# Side-chain substitutions in a nanobody against an HPt domain-containing protein

The starting design was a 124-residue nanobody modelled against a helical surface of an HPt domain-containing protein from Eubacteriales. All structures and binding outcomes here were predicted computationally, and none was measured in an experiment.

Target sequence: MTVEQVYKNMDSDYASVKDRLQNDALIEKFLIKFLADESYANIFKNLEAQNLEEAFRAAHTLKGVCQNLGLDRLYKSSYDVTEALRNGKNDVTSEMMEKLESDYDITVSSIRELQ

Starting nanobody: EVQLVESGGGLVQPGGSLRLSCAASRFLKFVARFYWVRQAPGKGLEWVSEIGQFGGTTKYPDSVKGRFTISRDNAKNTLYLQMNSLRPEDTAVYYCAASFRGEPPLSLEGYDYRGQGTLVTVSS

Co-folded model of the target and the binder:
């Protein structure tokens, strides 16, 4: 599966990412490196532990990684979770977490197709 | 703290069906994924199904896709695995497990919660 098709499967703008990162080999390297990112798991772990400040930091980190890699779908859902946790809030809903879960799943599954 | 208890294992003939259950001692609101994993004698751990905590998205490896179905009943804090068209190579100890990670860990120790296992034997 090509890098372009992976972005299509993630409902994400490949042309914009290609323009920023220049070549598919570099994009692929960063996408595969994303599979080792801990920020997604840390959102769940810290919410389960009721550690809202660390859950916010994890969500903010995931959002930033998604922005840098042009993971547009996951960027939007992680953005919503980040804002729901900002400044000590706990406004996270089941609907927000459902969207985050679905977007992460699509993103990781699509990236795995490069391996 | 949190206990996962599997049940429903047993002996079944090739081509048969079996349904495994996994009862959780409390609702785990923020784990990312629930899993069924198996370990055949002398083999490494194999992930055989997963379901998302919130959206219920399911995934299966090719070895069981189309034959196994994972599901949840949140009111009962119970995870299920329906196994159809069973084959001798499906013989294994089956574990239910949960993780804060969105992908299956490579070892049983990598799961944040797991049960004791239930034996499934597929033999004529």
């Amino acid at each position: 599966m090509t890098v372009e098709q992976v972005y299509k499967n993630m409902d994400s703008d490949y042309a914009s990412v290609k323009d920023r990162l220049q070549n598919d080999a570099l994009i692929e390297k960063f996408l595969i490196k994303f599979l080792a990112d801990e920020s997604y798991a840390n959102i769940f772990k810290n919410l389960e532990a009721q550690n809202l400040e660390e859950a916010f930091r994890a969500a903010h980190t995931l959002k930033g990684v998604c922005q840098n890699l042009g993971l547009d779908r996951l960027y939007k859902s992680s953005y919503d979770v980040t804002e729901a946790l900002r400044n000590g809030k706990n406004d996270v809903t089941s609907e927000m977490m459902e969207k985050l879960e679905s977007d992460y799943d699509i993103t990781v599954s699509s990236i795995r197709e490069l391996q | 703290e949190v206990q996962l208890v599997e049940s429903g294992g047993g002996l079944v003939q090739p081509g048969g069906s079996l349904r495994l259950s996994c009862a959780a001692s409390r609702f785990l609101k923020f784990v990312a994924r629930f899993y069924w994993v198996r370990q055949a004698p002398g083999k490494g751990l194999e992930w055989v199904s997963e379901i998302g905590q919130f959206g219920g998205t399911t995934k299966y490896p090719d070895s069981v896709k189309g034959r196994f179905t994972i599901s949840r009943d949140n009111a009962k804090n119970t995870l299920y695995l329906q196994m159809n068209s069973l084959r001798p190579e499906d013989t294994a100890v089956y574990y239910c497990a949960a993780s804060f990670r969105g992908e299956p860990p490579l070892s049983l120790e990598g799961y944040d919660y797991r049960g004791q296992g239930t034996l499934v034997t597929v033999s004529s």

Numbering runs sequentially along each chain and follows no antibody scheme. In CDR1, Arg26 formed a salt bridge with target Glu48, while Phe30 and Ala32 lay against target Phe44. Arg33 paired with target Glu101 and Asp105.

In CDR2, Gln53, Phe54 and Gly55 made backbone hydrogen bonds with target Glu101, and Lys59 paired with target Asp105. In CDR3, Phe100 rested on target Phe44, Lys45 and Glu48, while Arg101 and Glu103 formed salt bridges with target Glu38 and Arg112, respectively.

## 1. Glu103→Thr

Glu103 in CDR3 touched target Val108 as well as pairing with Arg112. Replacing it with threonine tightened the binder's predicted grip, and the substitution was carried forward.

Thr103 lay against target Arg112 without a salt bridge, and binder Arg33 lost its pairing with target Glu101. The contacts alone did not explain the gain, though a compact, neutral residue may fit here more easily.

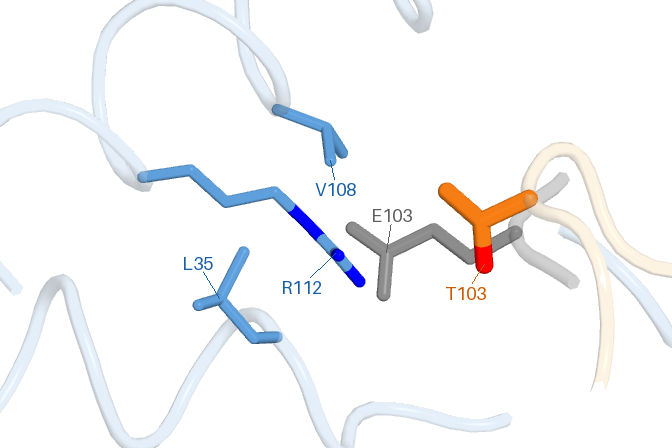
Glu103→Thr near target Leu35, Val108 and Arg112, with the old side chain gray, the new one orange and target residues blue. These views use one predicted model apiece and draw its polar contacts as dashes; the discussion ignores those that don't recur across predictions.

## 2. Phe30→Tyr

Phe30 in CDR1 contacted target Phe44, Leu47, Glu48 and Met97, with a backbone hydrogen bond to Glu48. With tyrosine there, computed affinity increased relative to the best design so far, and Tyr30 was kept alongside Thr103.

Tyr30 retained every contact except that with target Met97. Its hydroxyl may suit a partly exposed site while the ring preserves the packing, but no new bond accounted for the improvement.

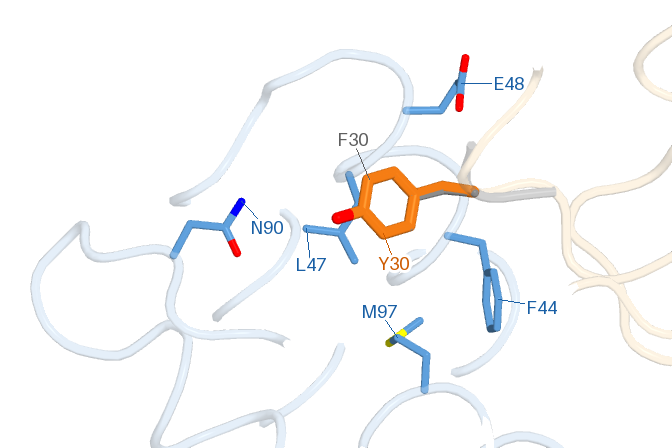
Phe30→Tyr with target Phe44, Leu47, Glu48, Asn90 and Met97.

## 3. Gly102→Ser

Gly102 in CDR3 only grazed target Tyr40 and Tyr104. Introducing serine greatly decreased the binder's predicted affinity, so glycine stayed.

The variant could not be placed reliably on the target. Glycine needs little room and allows unusual backbone angles, and the loop may have depended on either property.

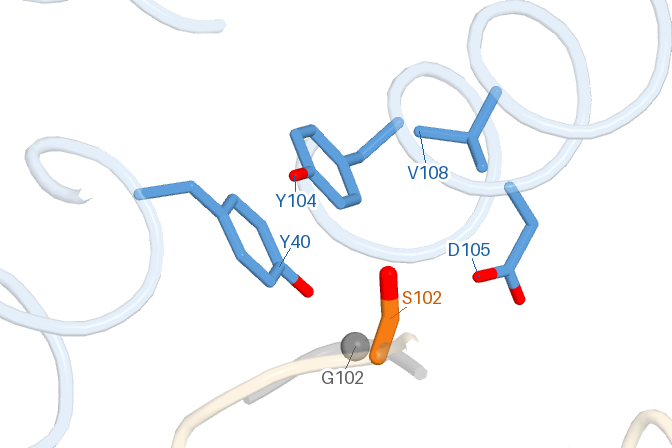
Gly102→Ser with target Tyr40, Tyr104, Asp105 and Val108.

## 4. Lys29→Phe

Lys29 in CDR1 made a backbone hydrogen bond with target Glu48. Phenylalanine here gave a far worse predicted binder and was dropped.

No dependable binding arrangement emerged. Although the original bond used the backbone, a bulky hydrophobic side chain could have reshaped the loop that presented it.

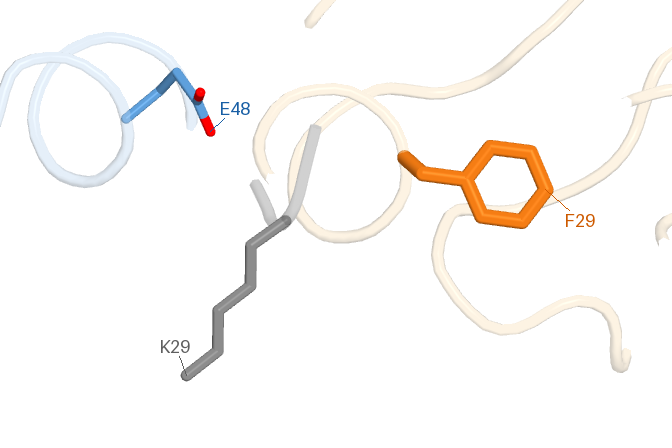
Lys29→Phe near target Glu48, with the variant superimposed on the earlier design's pose.

## 5. Ala32→Tyr

Ala32 in CDR1 sat against target Phe44. The change to tyrosine was expected to weaken the complex severely, and alanine was retained.

The binder's position became uncertain. Several binder rings already gathered around target Phe44, so a space that suited a methyl group probably could not take another ring.

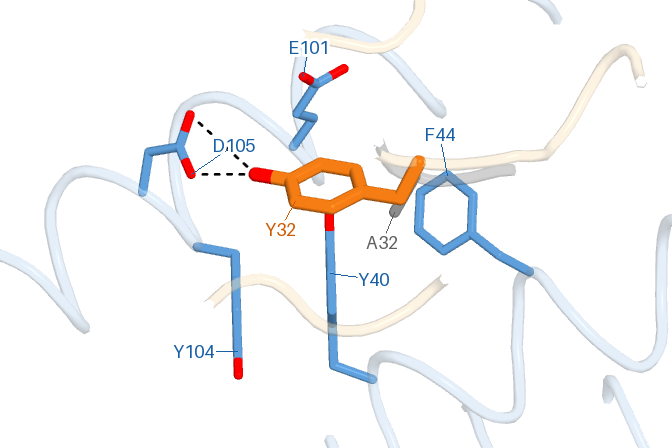
Ala32→Tyr with target Tyr40, Phe44, Glu101, Tyr104 and Asp105.

## 6. Thr103→Trp

Binder Thr103 leaned on target Arg112. Following its replacement by tryptophan, modelled binding was reduced, and threonine remained.

Trp103 reached target Tyr104 as well as Arg112, so added contact did not guarantee improvement. Threonine had outranked both glutamate and tryptophan, suggesting a preference for a small side chain.

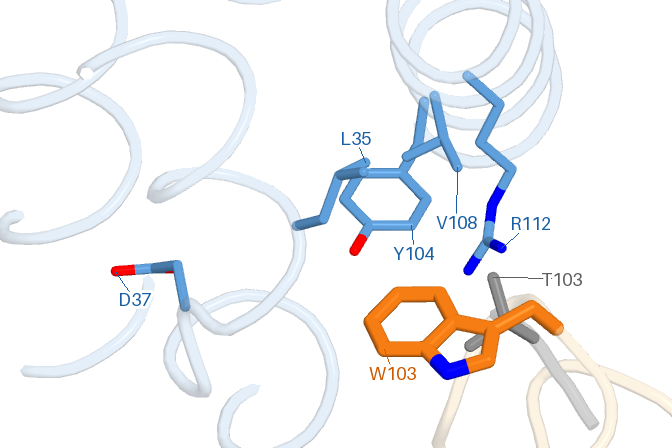
Thr103→Trp with target Leu35, Asp37, Tyr104, Val108 and Arg112.

## 7. Phe54→Met

Phe54 in CDR2 nestled among target Phe44, Ser94, Met97 and Glu98 and made a backbone hydrogen bond with Glu101. Changing it to methionine sharply loosened the predicted grip, and the variant was set aside.

Its placement was too uncertain to assign contacts. Methionine is also hydrophobic, but its flexible chain probably could not stand in for the broad, flat ring.

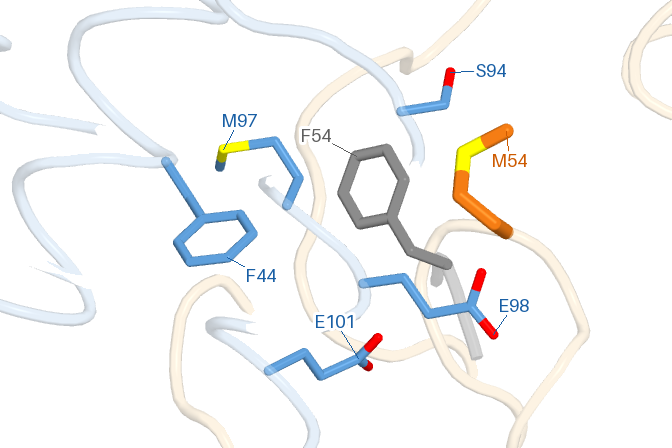
Phe54→Met with target Phe44, Ser94, Met97, Glu98 and Glu101.

## 8. Leu28→His

Leu28 in CDR1 made only glancing contact with target Glu48. With histidine there, computed affinity fell far below that of the best design so far, so leucine stayed.

The nanobody sat differently, and His28 had no consistent target partner. Leucine may have supported the shape of CDR1, a role that target contacts would not reveal.

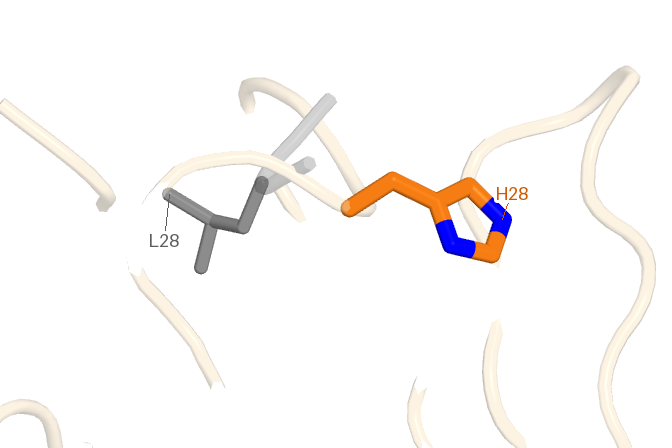
Leu28→His with the old binder superimposed on the new pose and no target residue near enough to draw.

## 9. Phe100→Val

Phe100 in CDR3 covered target Ala41, Phe44, Lys45 and Glu48. Introducing valine caused a large decrease in predicted affinity, and the substitution was discarded.

No trustworthy pose remained. Short, branched valine probably lacked the reach to span these neighboring turns of the target helix.

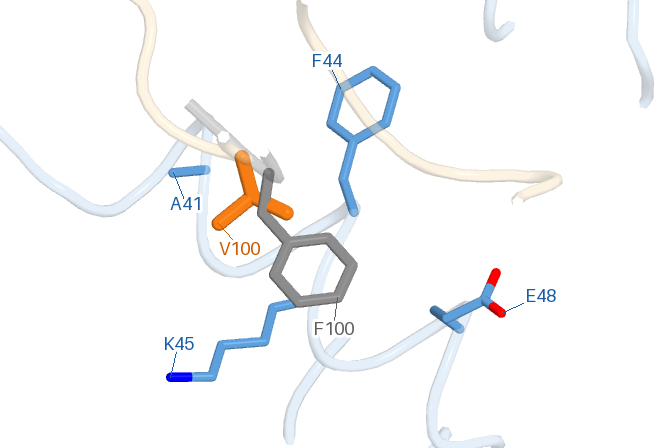
Phe100→Val with target Ala41, Phe44, Lys45 and Glu48.

## 10. Arg101→Gly

Arg101 in CDR3 formed a salt bridge with target Glu38. Glycine in its place made a much poorer binder in the prediction, so arginine was kept.

The variant had no well-defined position on the target. Losing the charge pair was a likely cause, though a second glycine beside binder Gly102 may also have made the loop too flexible.

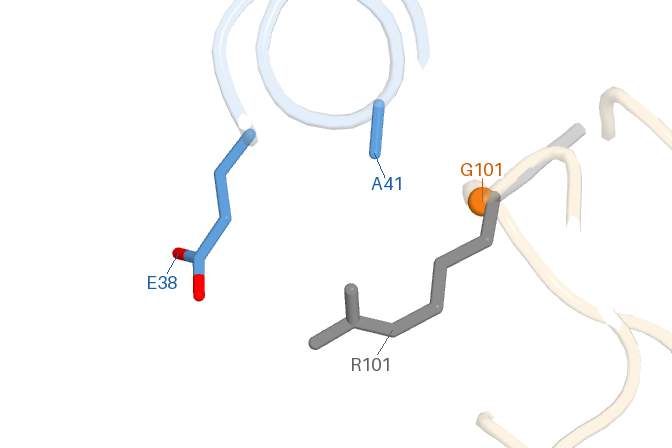
Arg101→Gly with target Glu38 and Ala41.

## 11. Phe54→Lys

Binder Phe54, whose ring met target Phe44, Ser94, Met97 and Glu98, was replaced by lysine. This was expected to weaken the complex and was not adopted.

The binder took a different pose, in which Lys54 formed a salt bridge with target Glu101 and touched Ser102. The charge pair apparently did not make up for the ring's packing, consistent with the methionine result.

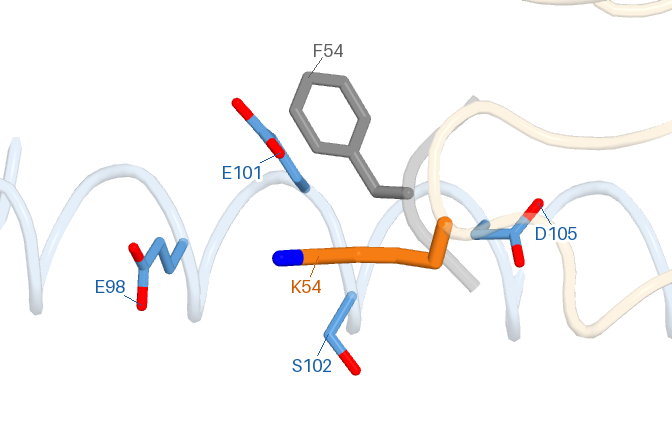
Phe54→Lys with target Glu98, Glu101, Ser102 and Asp105, the old binder overlaid on the new pose.

## 12. Phe100→Tyr

Binder Phe100 lay across target Ala41, Phe44, Lys45 and Glu48. Following substitution with tyrosine, predicted binding was reduced, and phenylalanine stayed.

Tyr100 kept these contacts except for target Ala41, and binder Phe54 lost touch with target Ser94. Accommodating the hydroxyl may have shifted the packing. The exchange that had helped at binder position 30 thus did not transfer to this site.

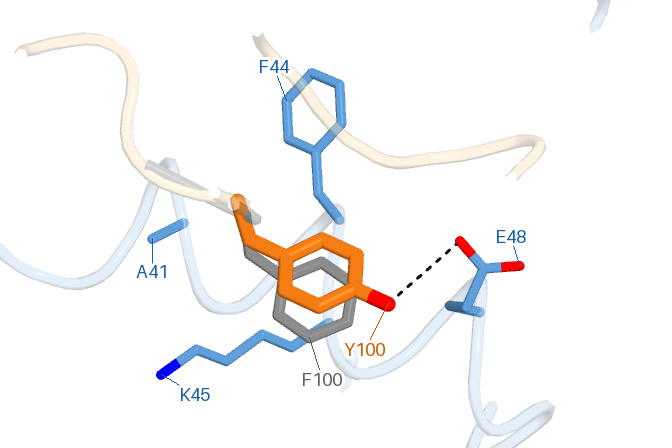
Phe100→Tyr with target Ala41, Phe44, Lys45 and Glu48.

## 13. Tyr30→Leu

Binder Tyr30 rested against target Phe44, Leu47 and Glu48, with a backbone hydrogen bond to Glu48. Changing it to leucine greatly loosened the modelled grip, so tyrosine remained.

The complex could not be modelled with confidence. Since both phenylalanine and tyrosine had been accommodated, aromatic shape seemed to matter more than hydrophobicity alone.

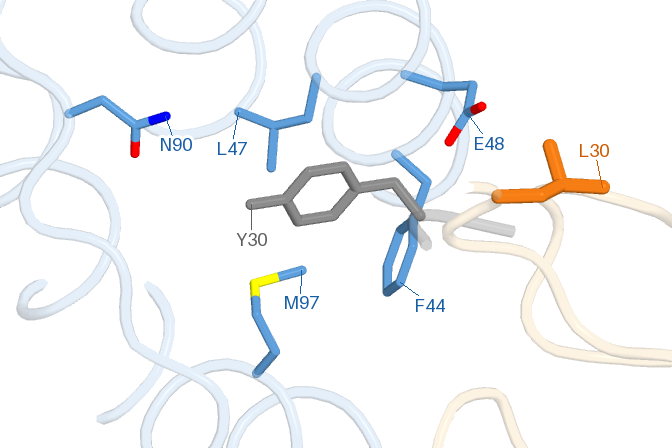
Tyr30→Leu with target Phe44, Leu47, Glu48, Asn90 and Met97, the variant overlaid on the earlier design's pose.

## 14. Gly55→Thr

Gly55 in CDR2 made a backbone hydrogen bond with target Glu101. With threonine there, computed affinity rose far above that of the best design so far, and Thr55 joined Tyr30 and Thr103.

Thr55 fitted against target Glu98, Glu101 and Ser102 and hydrogen-bonded to Glu101. Binder Tyr30 gained contact with target Met97, while binder Lys59 lost its salt bridge to target Asp105. Threonine probably filled unused space with a small side chain suited to these polar neighbors.

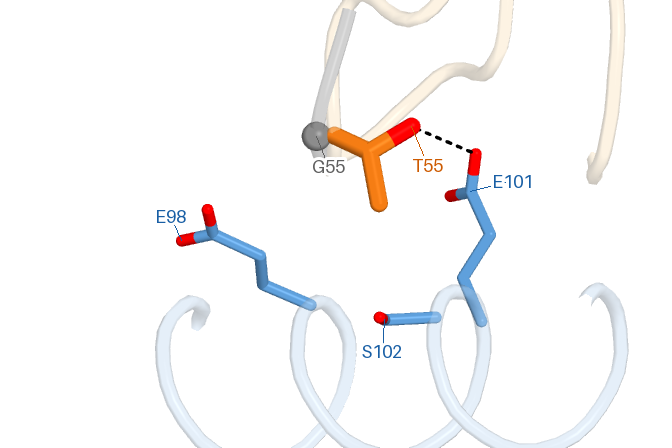
Gly55→Thr with target Glu98, Glu101 and Ser102.

## 15. Tyr30→Arg

Binder Tyr30 now contacted target Leu47, Glu48 and Met97 and kept its backbone bond to Glu48. Introducing arginine steeply decreased predicted affinity, and the variant was dropped.

In an altered pose, Arg30 formed a salt bridge with target Glu48, touched Phe44 and made a backbone hydrogen bond with Tyr40. As with leucine, losing the ring probably removed support for the original arrangement.

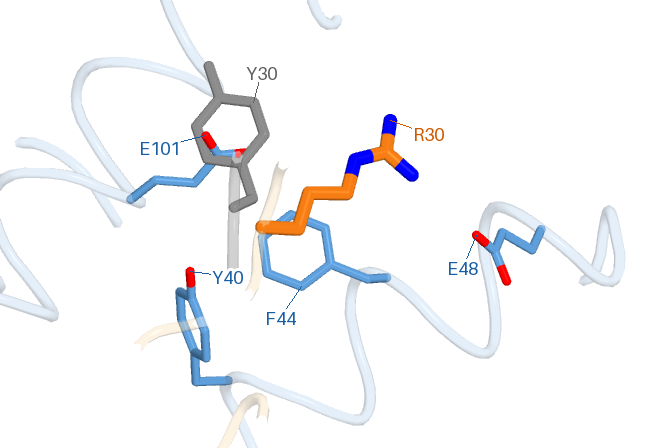
Tyr30→Arg with target Tyr40, Phe44, Glu48 and Glu101, the old binder overlaid on the new pose.

## 16. Phe100→Gln

Binder Phe100 still spanned target Ala41, Phe44, Lys45 and Glu48. Glutamine gave a worse predicted binder and was not kept.

Gln100 touched only target Phe44 and Lys45, and binder Gln53 lost its backbone bond with target Glu101. Together with valine and tyrosine, this suggested that an unsubstituted ring best matched the site's size and chemistry.

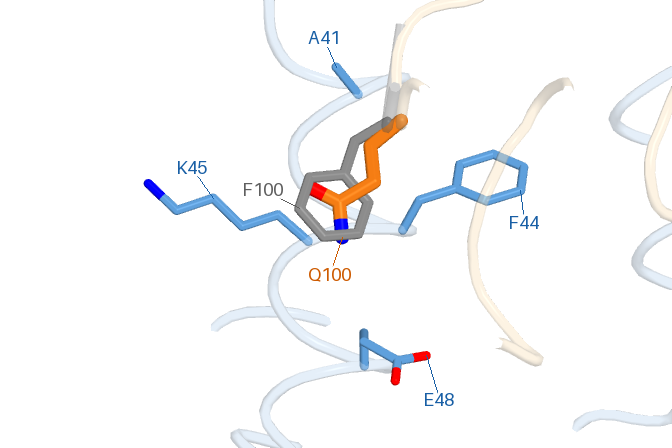
Phe100→Gln with target Ala41, Phe44, Lys45 and Glu48.

## The final design and what the target favors

The best design carried Phe30→Tyr + Gly55→Thr + Glu103→Thr. It was predicted to bind far better than the start, and its interface was modelled with confidence.

Final nanobody: EVQLVESGGGLVQPGGSLRLSCAASRFLKYVARFYWVRQAPGKGLEWVSEIGQFTGTTKYPDSVKGRFTISRDNAKNTLYLQMNSLRPEDTAVYYCAASFRGTPPLSLEGYDYRGQGTLVTVSS

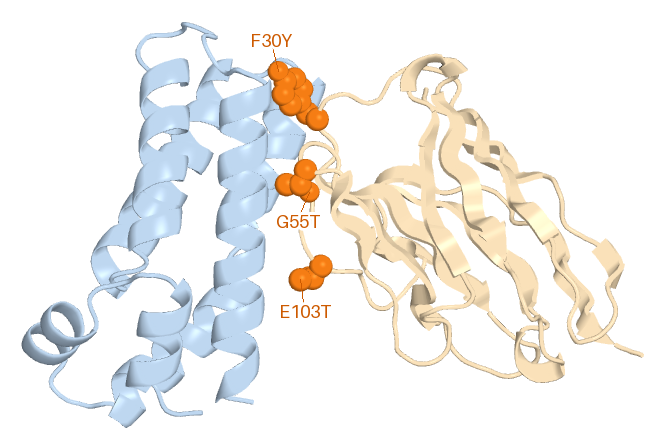
The whole final complex, with the target pale blue, the binder pale orange and the side chains that differ from the start as orange spheres.

The predictions favored aromatic packing on and around target Phe44, Leu47 and Met97, supplied by binder Tyr30, Phe54 and Phe100, with a small Ala32 alongside. They also favored polar partners for the surrounding acidic residues. Binder Arg26, Arg33 and Arg101 paired with target Glu48, Asp105 and Glu38, respectively, though only Arg101 was tested by substitution. Backbone hydrogen bonds tied CDR1 to target Glu48 and CDR2 to target Glu101, beside which the binder's small, polar Thr55 gave the largest predicted gain.

Elsewhere on the binder, the predictions preferred compact threonine at 103 and the retention of Leu28, Lys29 and Gly102, despite their limited contacts. They disfavored replacing the interface rings with aliphatic or polar side chains, even when a salt bridge resulted, as well as adding a ring hydroxyl at 100, removing the arginine at 101, or adding bulk at 32, 102 or 103.